# Interface edits in an antibody Fv designed against a TonB C-terminal domain-containing protein

The target was a TonB C-terminal domain-containing protein from Betaproteobacteria.

Target sequence: MGRQLDEEAARRAEEQATRERSPSASSFRRARLFGRTDPNAQLVLYAEAWTRKIHFNTPFDTVRELVKQPHTQPIVTVAIRRDGSVESVTIVRSSGLPALDDAIRRIVHSQTPYLPFQPALAREFDVIEIRRTWHFDSAIRLY

Starting Fv, with its heavy chain (HC) and light chain (LC) each numbered sequentially: VH: QVQLQESGPGLVKPSETLSLTCTVSGFSVSDNILHWVRQAPGKGLEWLGVIWFGVFTYYNTPFTSRLTISVDTSKNQFSLKLSSVTAADTAVYYCARRRRNLLQHWGQGTLVTVSS VL: EIVLTQSPDFQSVTPKEKVTITCRASQSVGTNLHWYQQKPDQSPKLLIKHASTLLSGIPSRFSGSGSGTDFTLTINSLEAEDAATYYCQQNFQMPLTFGQGTKLEIK

Backbone model:
Amino acid sequence: MGRQLDEEAARRAEEQATRERSPSASSFRRARLFGRTDPNAQLVLYAEAWTRKIHFNTPFDTVRELVKQPHTQPIVTVAIRRDGSVESVTIVRSSGLPALDDAIRRIVHSQTPYLPFQPALAREFDVIEIRRTWHFDSAIRLY
Amino acid sequence: QVQLQESGPGLVKPSETLSLTCTVSGFSVSDNILHWVRQAPGKGLEWLGVIWFGVFTYYNTPFTSRLTISVDTSKNQFSLKLSSVTAADTAVYYCARRRRNLLQHWGQGTLVTVSS
Amino acid sequence: EIVLTQSPDFQSVTPKEKVTITCRASQSVGTNLHWYQQKPDQSPKLLIKHASTLLSGIPSRFSGSGSGTDFTLTINSLEAEDAATYYCQQNFQMPLTFGQGTKLEIK
């Protein structure tokens, strides 16, 4: 989990972000899931898989020094395409630390590919927006 | 110490179901992303599919109708079932763990021969 | 699906010489391209991650380069122990795919 891994993850995230500027996917069928229950169980399951990926696969060392500074718990929306790629990352409420907000973007992009949508979801939606509050204790947890 | 070990029958008859188990130690199947990869004799590596956190699966396109990947959390194992096998399914089967998007930990592999 | 095409399929090489193996992706994968070494009767071993970063314990004679669609694995001074089959692998999108492999033998 050392510094070398963090730098590589940041490089990958920057490369992915530059490729994700196309607005065309945002005009299609979209679902929103804001970290709560939803009548569509497939959306809830997808979001759970997604948040577990962030929780279990992000080394806390990537943010450990940053989160020692006073900060708030940011609210972030991640839009994911049916193929598991990231459409966009939107900081809805900043952490108050630009470096931490930037690290969140890198974390999300560095974890691609995410699961492609299961058939039931892919039939209904082209993009799923997942909004969660990010907490930085001994691990990264999304609520 | 992270370890993965494949087990199962080495011989399977055509049209039957190939069933393999990967027993893991040093980590939990429910907290990890786990893959199956195979290699036909003298051929290259073929990715079969993945299970995320014991629940969420994705299978390579040729296998979507025949492949099931599942876990047994009480035994800390995950399994592969491939139905309706033919001679083309003869291969060494590997289980592997993905950490930080890299397949870095692999089992030793187990040969499964599909033959009458 | 992203197809990875390696070249050459096979190469017989004199020790101490430089070896170059290429991998071409059917669409851009950025730097999400990784190299594995597989010796006979062994499981694959990850050598290089993210196109160019050597894993810990891998000899410095191995190097990788490239981004997008064109990638190269280089062994600068071949040792006898490097006789193996080498695979590129992409994890830019699912399904994950491997190149068909490049087998290196010692003359």

None of these binders was made or tested; all structures and binding effects are computed predictions.

## The heavy-chain loops and the light-chain periphery

The first design carried tyrosine in place of HC Arg100. Set against the starting Fv, it was predicted to be an equivalent binder of the target. The arginine, in CDR-H3, had rested against target Pro59. Tyrosine kept that contact and added packing and a backbone hydrogen bond to target Asn57, while the Fv shifted on the target. These additions brought no clear advantage, and the starting Fv remained the running best.

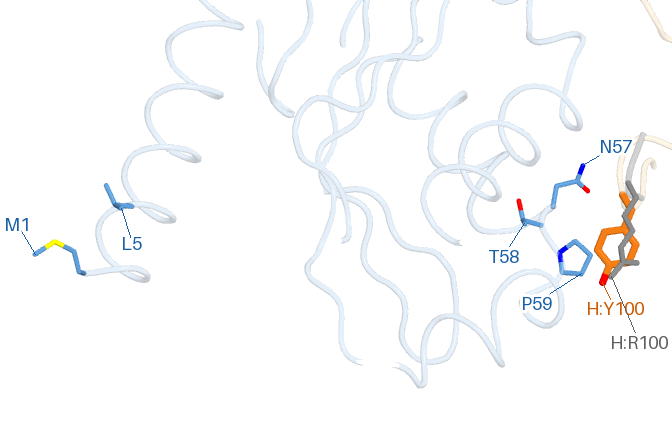
Tyrosine (orange) in place of HC Arg100 (gray), with target residues including Asn57, Thr58 and Pro59 in blue. Dashes in these pictures mark polar contacts in a single prediction; the description keeps to bonds found in a majority of the models.

Relative to the running best, valine in place of HC Ile33 was expected to bind far worse. The isoleucine, in CDR-H1, had packed against Lys53 on a target helix, whereas the valine design could not be placed on the target with confidence. Valine is only one carbon smaller, so the result suggested that hydrophobic reach toward the lysine mattered, although no reliable structure was available to confirm this. Isoleucine was retained.

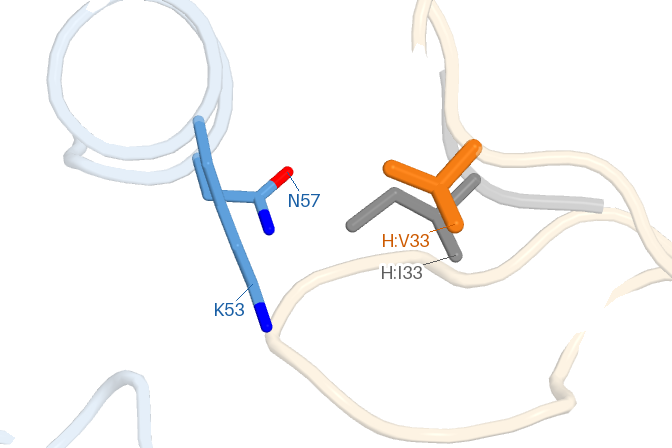
Valine in place of HC Ile33, shown with target Lys53 and Asn57.

Serine in place of LC Thr53 did not appreciably alter the modelled association with the target. Neither residue made a persistent contact from this CDR-L2 position, so removing a methyl group presumably had little bearing on the interface. The edit was not carried forward.

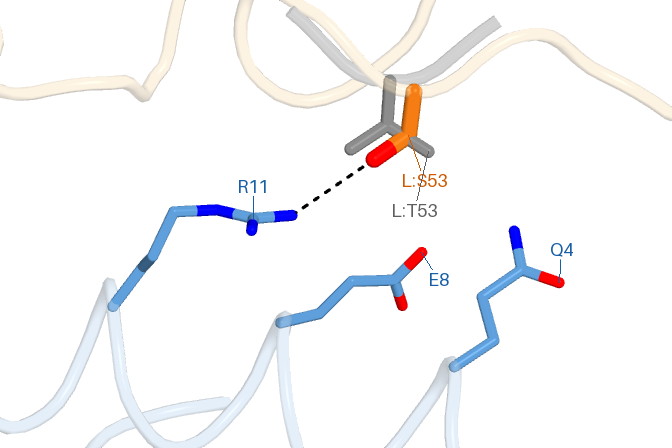
Serine in place of LC Thr53, shown with target Gln4, Glu8 and Arg11.

The next design combined lysine in place of HC Arg99, tyrosine in place of HC Arg100 and lysine in place of LC Phe92. Set against the running best, it was predicted to be a stronger binder. HC Tyr100 lay along target Asn57, Thr58 and Pro59 and formed a backbone hydrogen bond to the asparagine, where arginine had packed only on the proline. The other positions were marginal before and after, with HC residue 99 grazing target Phe56 and Asn57, and LC residue 92 grazing target Pro113.

Away from the edits, target Arg52 gained a backbone hydrogen bond from HC Ser30 and a salt bridge with HC Asp31. Since the tyrosine alone had been neutral and neither lysine was introduced separately, the gain could not be assigned to one edit. All three passed into the new running best.

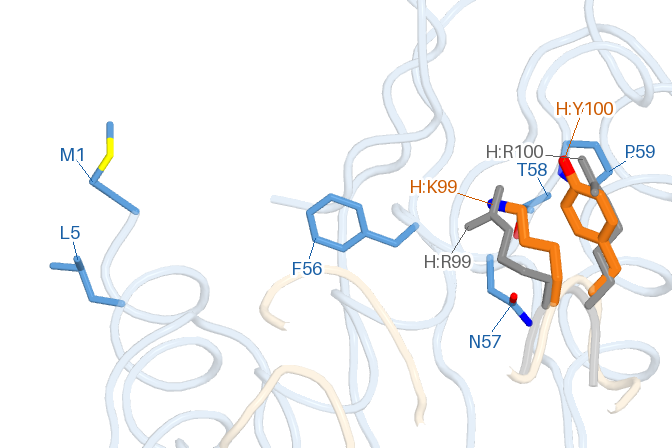
Tyrosine in place of HC Arg100 and lysine in place of HC Arg99, shown with target Phe56, Asn57, Thr58 and Pro59.

## The surroundings of target Lys53

A design with tyrosine in place of HC Trp52, aspartate in place of HC Phe53 and alanine in place of HC Asn101 was expected to bind far worse than the running best. In CDR-H2, the tryptophan had covered target Ala49, Lys53, Tyr114 and Leu115, and the phenylalanine had lain against target Arg52, Lys53 and Phe56. In CDR-H3, the asparagine had hydrogen-bonded to target Lys53 and to the backbone of target Ser110 and Thr112.

No dependable bound arrangement emerged after the edits. Losing aromatic surface and a hydrogen-bonding amide around the same lysine plausibly undermined the site, but the share of each edit was unresolved, and none was kept.

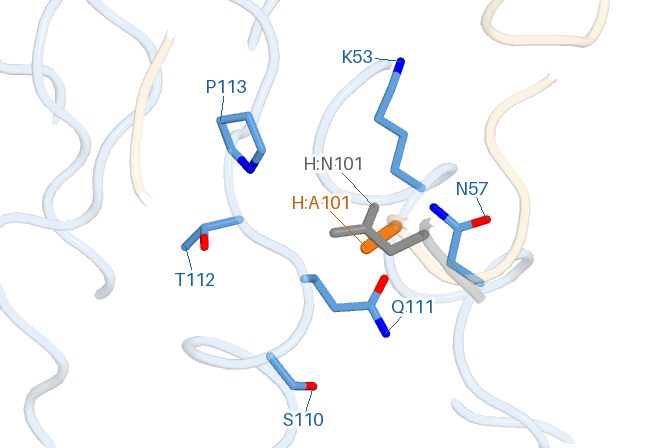
Alanine in place of HC Asn101, shown with target Lys53, Asn57 and Ser110 through Pro113.

Relative to the running best, glutamate in place of HC Trp52 left the computed association essentially unchanged. Of the tryptophan's broad packing, only the contact with target Leu115 survived, but the carboxylate formed a salt bridge with target Lys53. HC Asn101 lost its hydrogen bond to that lysine, while LC Met94 gained contact with target Leu115. Charge pairing appeared to compensate for the missing ring without surpassing it, and tryptophan stayed.

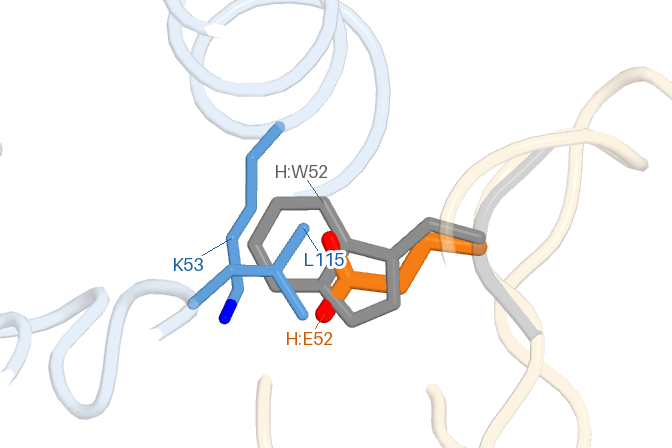
Glutamate in place of HC Trp52, shown with target Lys53 and Leu115 and with the earlier binder superimposed on the new pose.

The design with tyrosine alone in place of HC Trp52, set against the running best, was predicted to be a much weaker binder. Tyrosine still met target Leu115 but no longer packed against target Ala49, Lys53 or Tyr114. A likely reading was that it offered neither the breadth of the indole ring nor the charge of glutamate, so that the seemingly more conservative edit cost more. It was not adopted.

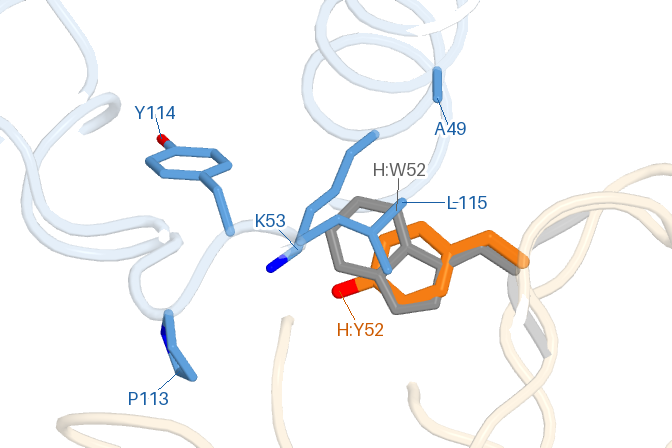
Tyrosine in place of HC Trp52, shown with target Ala49, Lys53, Tyr114 and Leu115.

Relative to the running best, leucine in place of HC Arg98 was expected to bind far better. This CDR-H3 arginine had held its positive charge close to that of target Lys53. Leucine made only glancing contact with target Lys53 and Asn57, and HC Tyr100 even lost its packing against the latter. The benefit therefore probably came from relief of electrostatic repulsion rather than from added contact. This design became the running best.

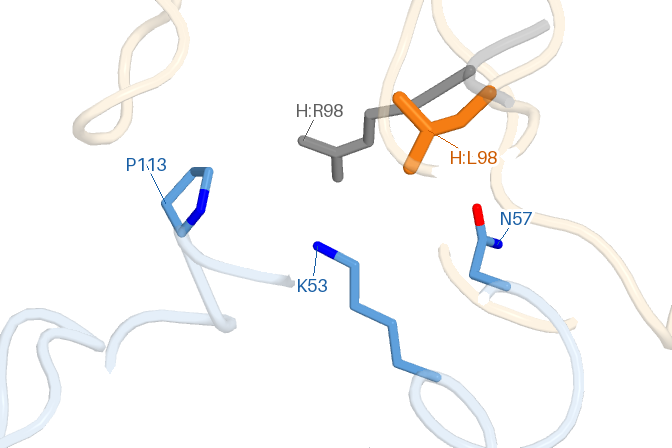
Leucine in place of HC Arg98, shown with target Lys53, Asn57 and Pro113.

## The target loop from Pro113 to Gln118 and the neighbouring helix

Arginine in place of LC Lys92 made no appreciable difference to the predicted association. Both side chains only brushed target Pro113 from CDR-L3, and exchanging one positive residue for another at so peripheral a site presumably changed little. Lysine was retained.

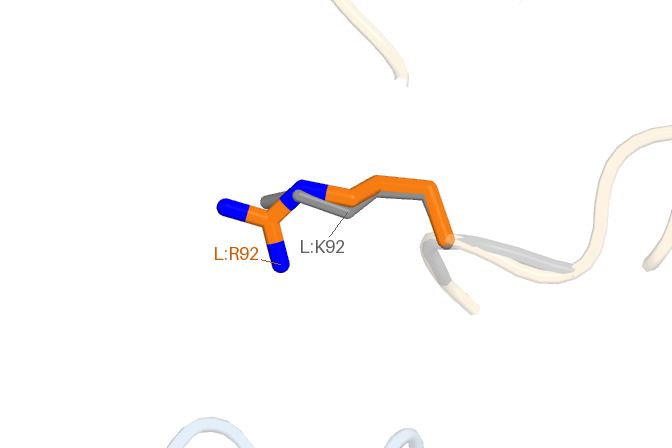
Arginine in place of LC Lys92, with the earlier binder superimposed on the new pose and no target residue near enough to be drawn.

The design with asparagine in place of HC Thr57, set against the running best, was predicted to be a weaker binder. The threonine, in CDR-H2, had lightly touched target Gln118, and the asparagine was just as loosely associated with target Leu115. The Fv as a whole moved, however. HC Trp52 left target Ala49 and gained target Arg52 and Phe56, while HC Val55 took up contact with the alanine. HC Asp31 lost its packing on target Phe56, and HC Ile33 its packing on target Lys53.

The penalty seemed to arise from this rearrangement, perhaps because the branched threonine had helped to set the shape of the loop. The running best was unchanged.

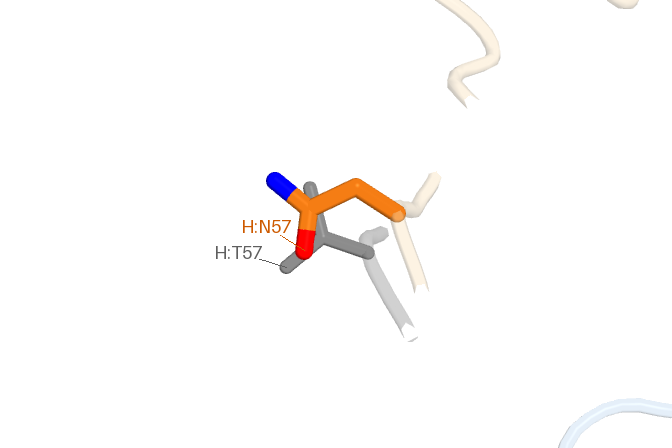
Asparagine in place of HC Thr57, with no target residue near enough to be drawn.

Relative to the running best, tyrosine in place of HC Phe56 was expected to bind about the same. Either ring, projecting from CDR-H2, sat on the hydrophobic patch formed by target Leu45, Ala49 and Leu115. The added hydroxyl apparently found no useful partner, and the edit was set aside.

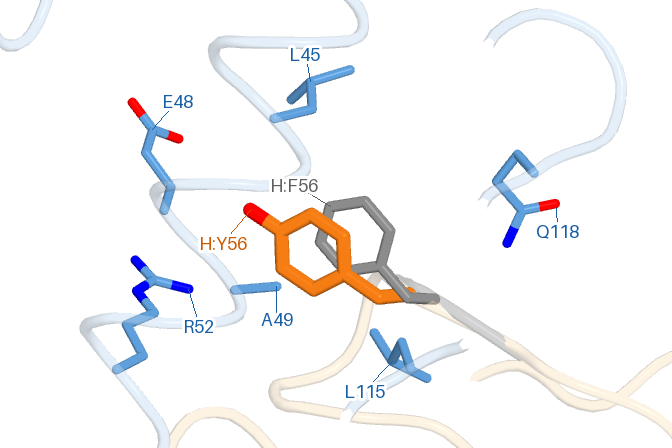
Tyrosine in place of HC Phe56, shown with target Leu45, Glu48, Ala49 and Leu115.

Glutamine in place of LC Lys92 did not noticeably alter the modelled association. Like lysine, it merely skimmed target Pro113. Together with the arginine design, this suggested that a positive charge was not required here. The running best kept its lysine.

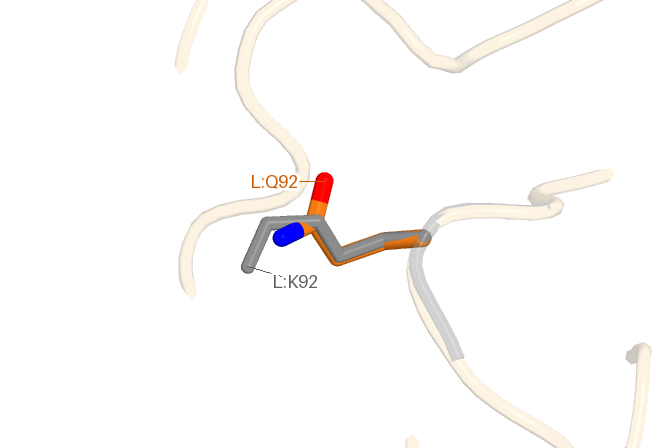
Glutamine in place of LC Lys92, with the earlier binder overlaid on the new pose and no target residue close enough to appear.

The design with glycine in place of HC Phe56, set against the running best, was predicted to be an equivalent binder. The ring's packing on target Leu45, Ala49 and Leu115 gave way to faint contact with target Leu115 and Gln118. The contacts did not explain why this loss was tolerated, although the outcome implied that phenylalanine gave little net benefit. Glycine was not carried forward.

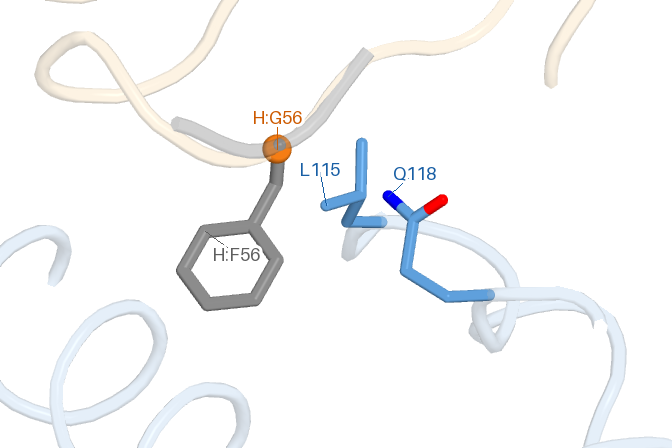
Glycine in place of HC Phe56, shown with target Leu115 and Gln118 and with the earlier binder overlaid on the new pose.

A design with tyrosine in place of HC Trp52, alanine in place of HC Leu98 and glutamine in place of HC Tyr100 was expected to bind far worse than the running best. Here HC Tyr52 hydrogen-bonded to target Lys53 and packed against it and target Leu115, but again missed target Ala49 and Tyr114. HC Ala98 made no lasting contact, and HC Gln100 kept target Pro59 without the backbone hydrogen bond to target Asn57. HC Asn101 also lost its bond to the backbone of target Ser110 and its packing on target Gln111.

The tyrosine had been very costly on its own and may have accounted for much of the decline, but the other edits were not isolated. All three were discarded.

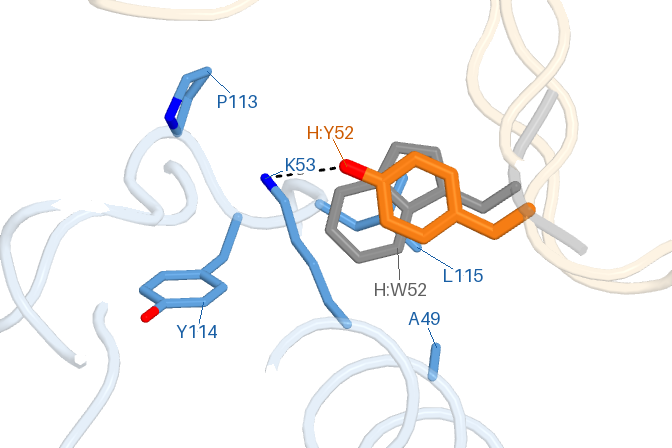
Tyrosine in place of HC Trp52, shown with target Ala49, Lys53 and Pro113 through Leu115.

Relative to the running best, leucine in place of HC Phe56 strengthened the predicted association with the target. Leucine preserved the contacts with target Leu45, Ala49 and Leu115 and extended them to target Tyr46 and Gln118. Elsewhere, HC Tyr100 regained its packing on target Asn57. Because phenylalanine, tyrosine and glycine had performed alike, shape seemed to matter more than bulk, with a branched aliphatic chain fitting the patch better than a flat ring. This design became the running best.

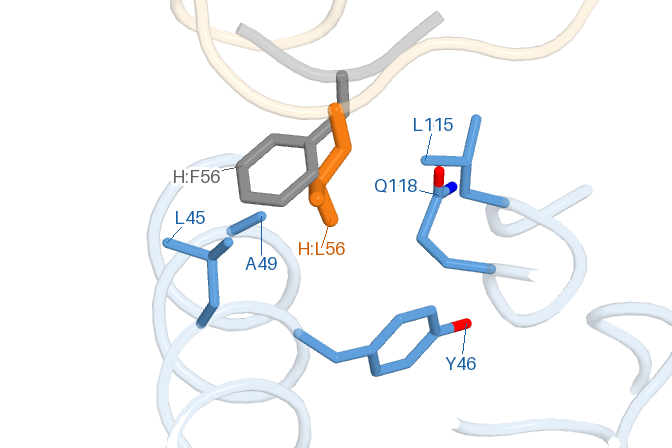
Leucine in place of HC Phe56, shown with target Leu45, Tyr46, Ala49, Leu115 and Gln118.

## The interface as a whole

The best design overall differed from the start by HC Leu56, Leu98, Lys99 and Tyr100, together with LC Lys92. It was predicted to bind far better than the starting Fv, and its interface was modelled with confidence.

Final sequence: VH: QVQLQESGPGLVKPSETLSLTCTVSGFSVSDNILHWVRQAPGKGLEWLGVIWFGVLTYYNTPFTSRLTISVDTSKNQFSLKLSSVTAADTAVYYCARLKYNLLQHWGQGTLVTVSS VL: EIVLTQSPDFQSVTPKEKVTITCRASQSVGTNLHWYQQKPDQSPKLLIKHASTLLSGIPSRFSGSGSGTDFTLTINSLEAEDAATYYCQQNKQMPLTFGQGTKLEIK

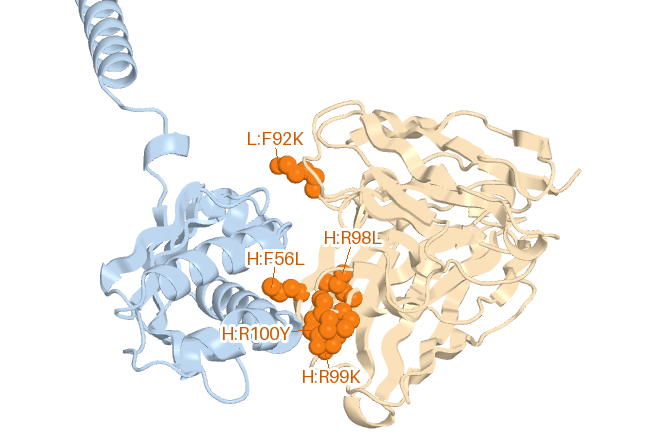
The whole final complex, with the target in pale blue, the binder in pale orange and the side chains that differ from the start as orange spheres.

The predictions favored a binder organized around target Lys53, with HC Ile33, Trp52 and Phe53 packed against it and HC Asn101 linking it by hydrogen bonds to the nearby target backbone. HC position 52 accepted either the broad tryptophan ring or a salt-bridging glutamate, and HC position 98 did far better with uncharged leucine than with arginine. The case for HC Phe53 and Asn101 rested mainly on their contacts, since neither was edited alone.

Around this centre, the models preferred leucine at HC position 56, on the hydrophobic patch between the target's helix and loop. HC Tyr100 lay along target Asn57 to Pro59, although it was favored only in combination with other edits. HC Asp31 paired its negative charge with target Arg52, while HC Tyr58 and LC Met94 covered target Leu115 and Pro116; these binder positions were never varied. LC positions 53 and 92 tolerated the polar residues tried.

The predictions argued against a positive charge at HC position 98 beside target Lys53, tyrosine at HC position 52, the shorter valine at HC position 33 and asparagine at HC position 57. The last three looked like mild edits, so chemical resemblance to the original residue was a poor guide to predicted binding on this surface.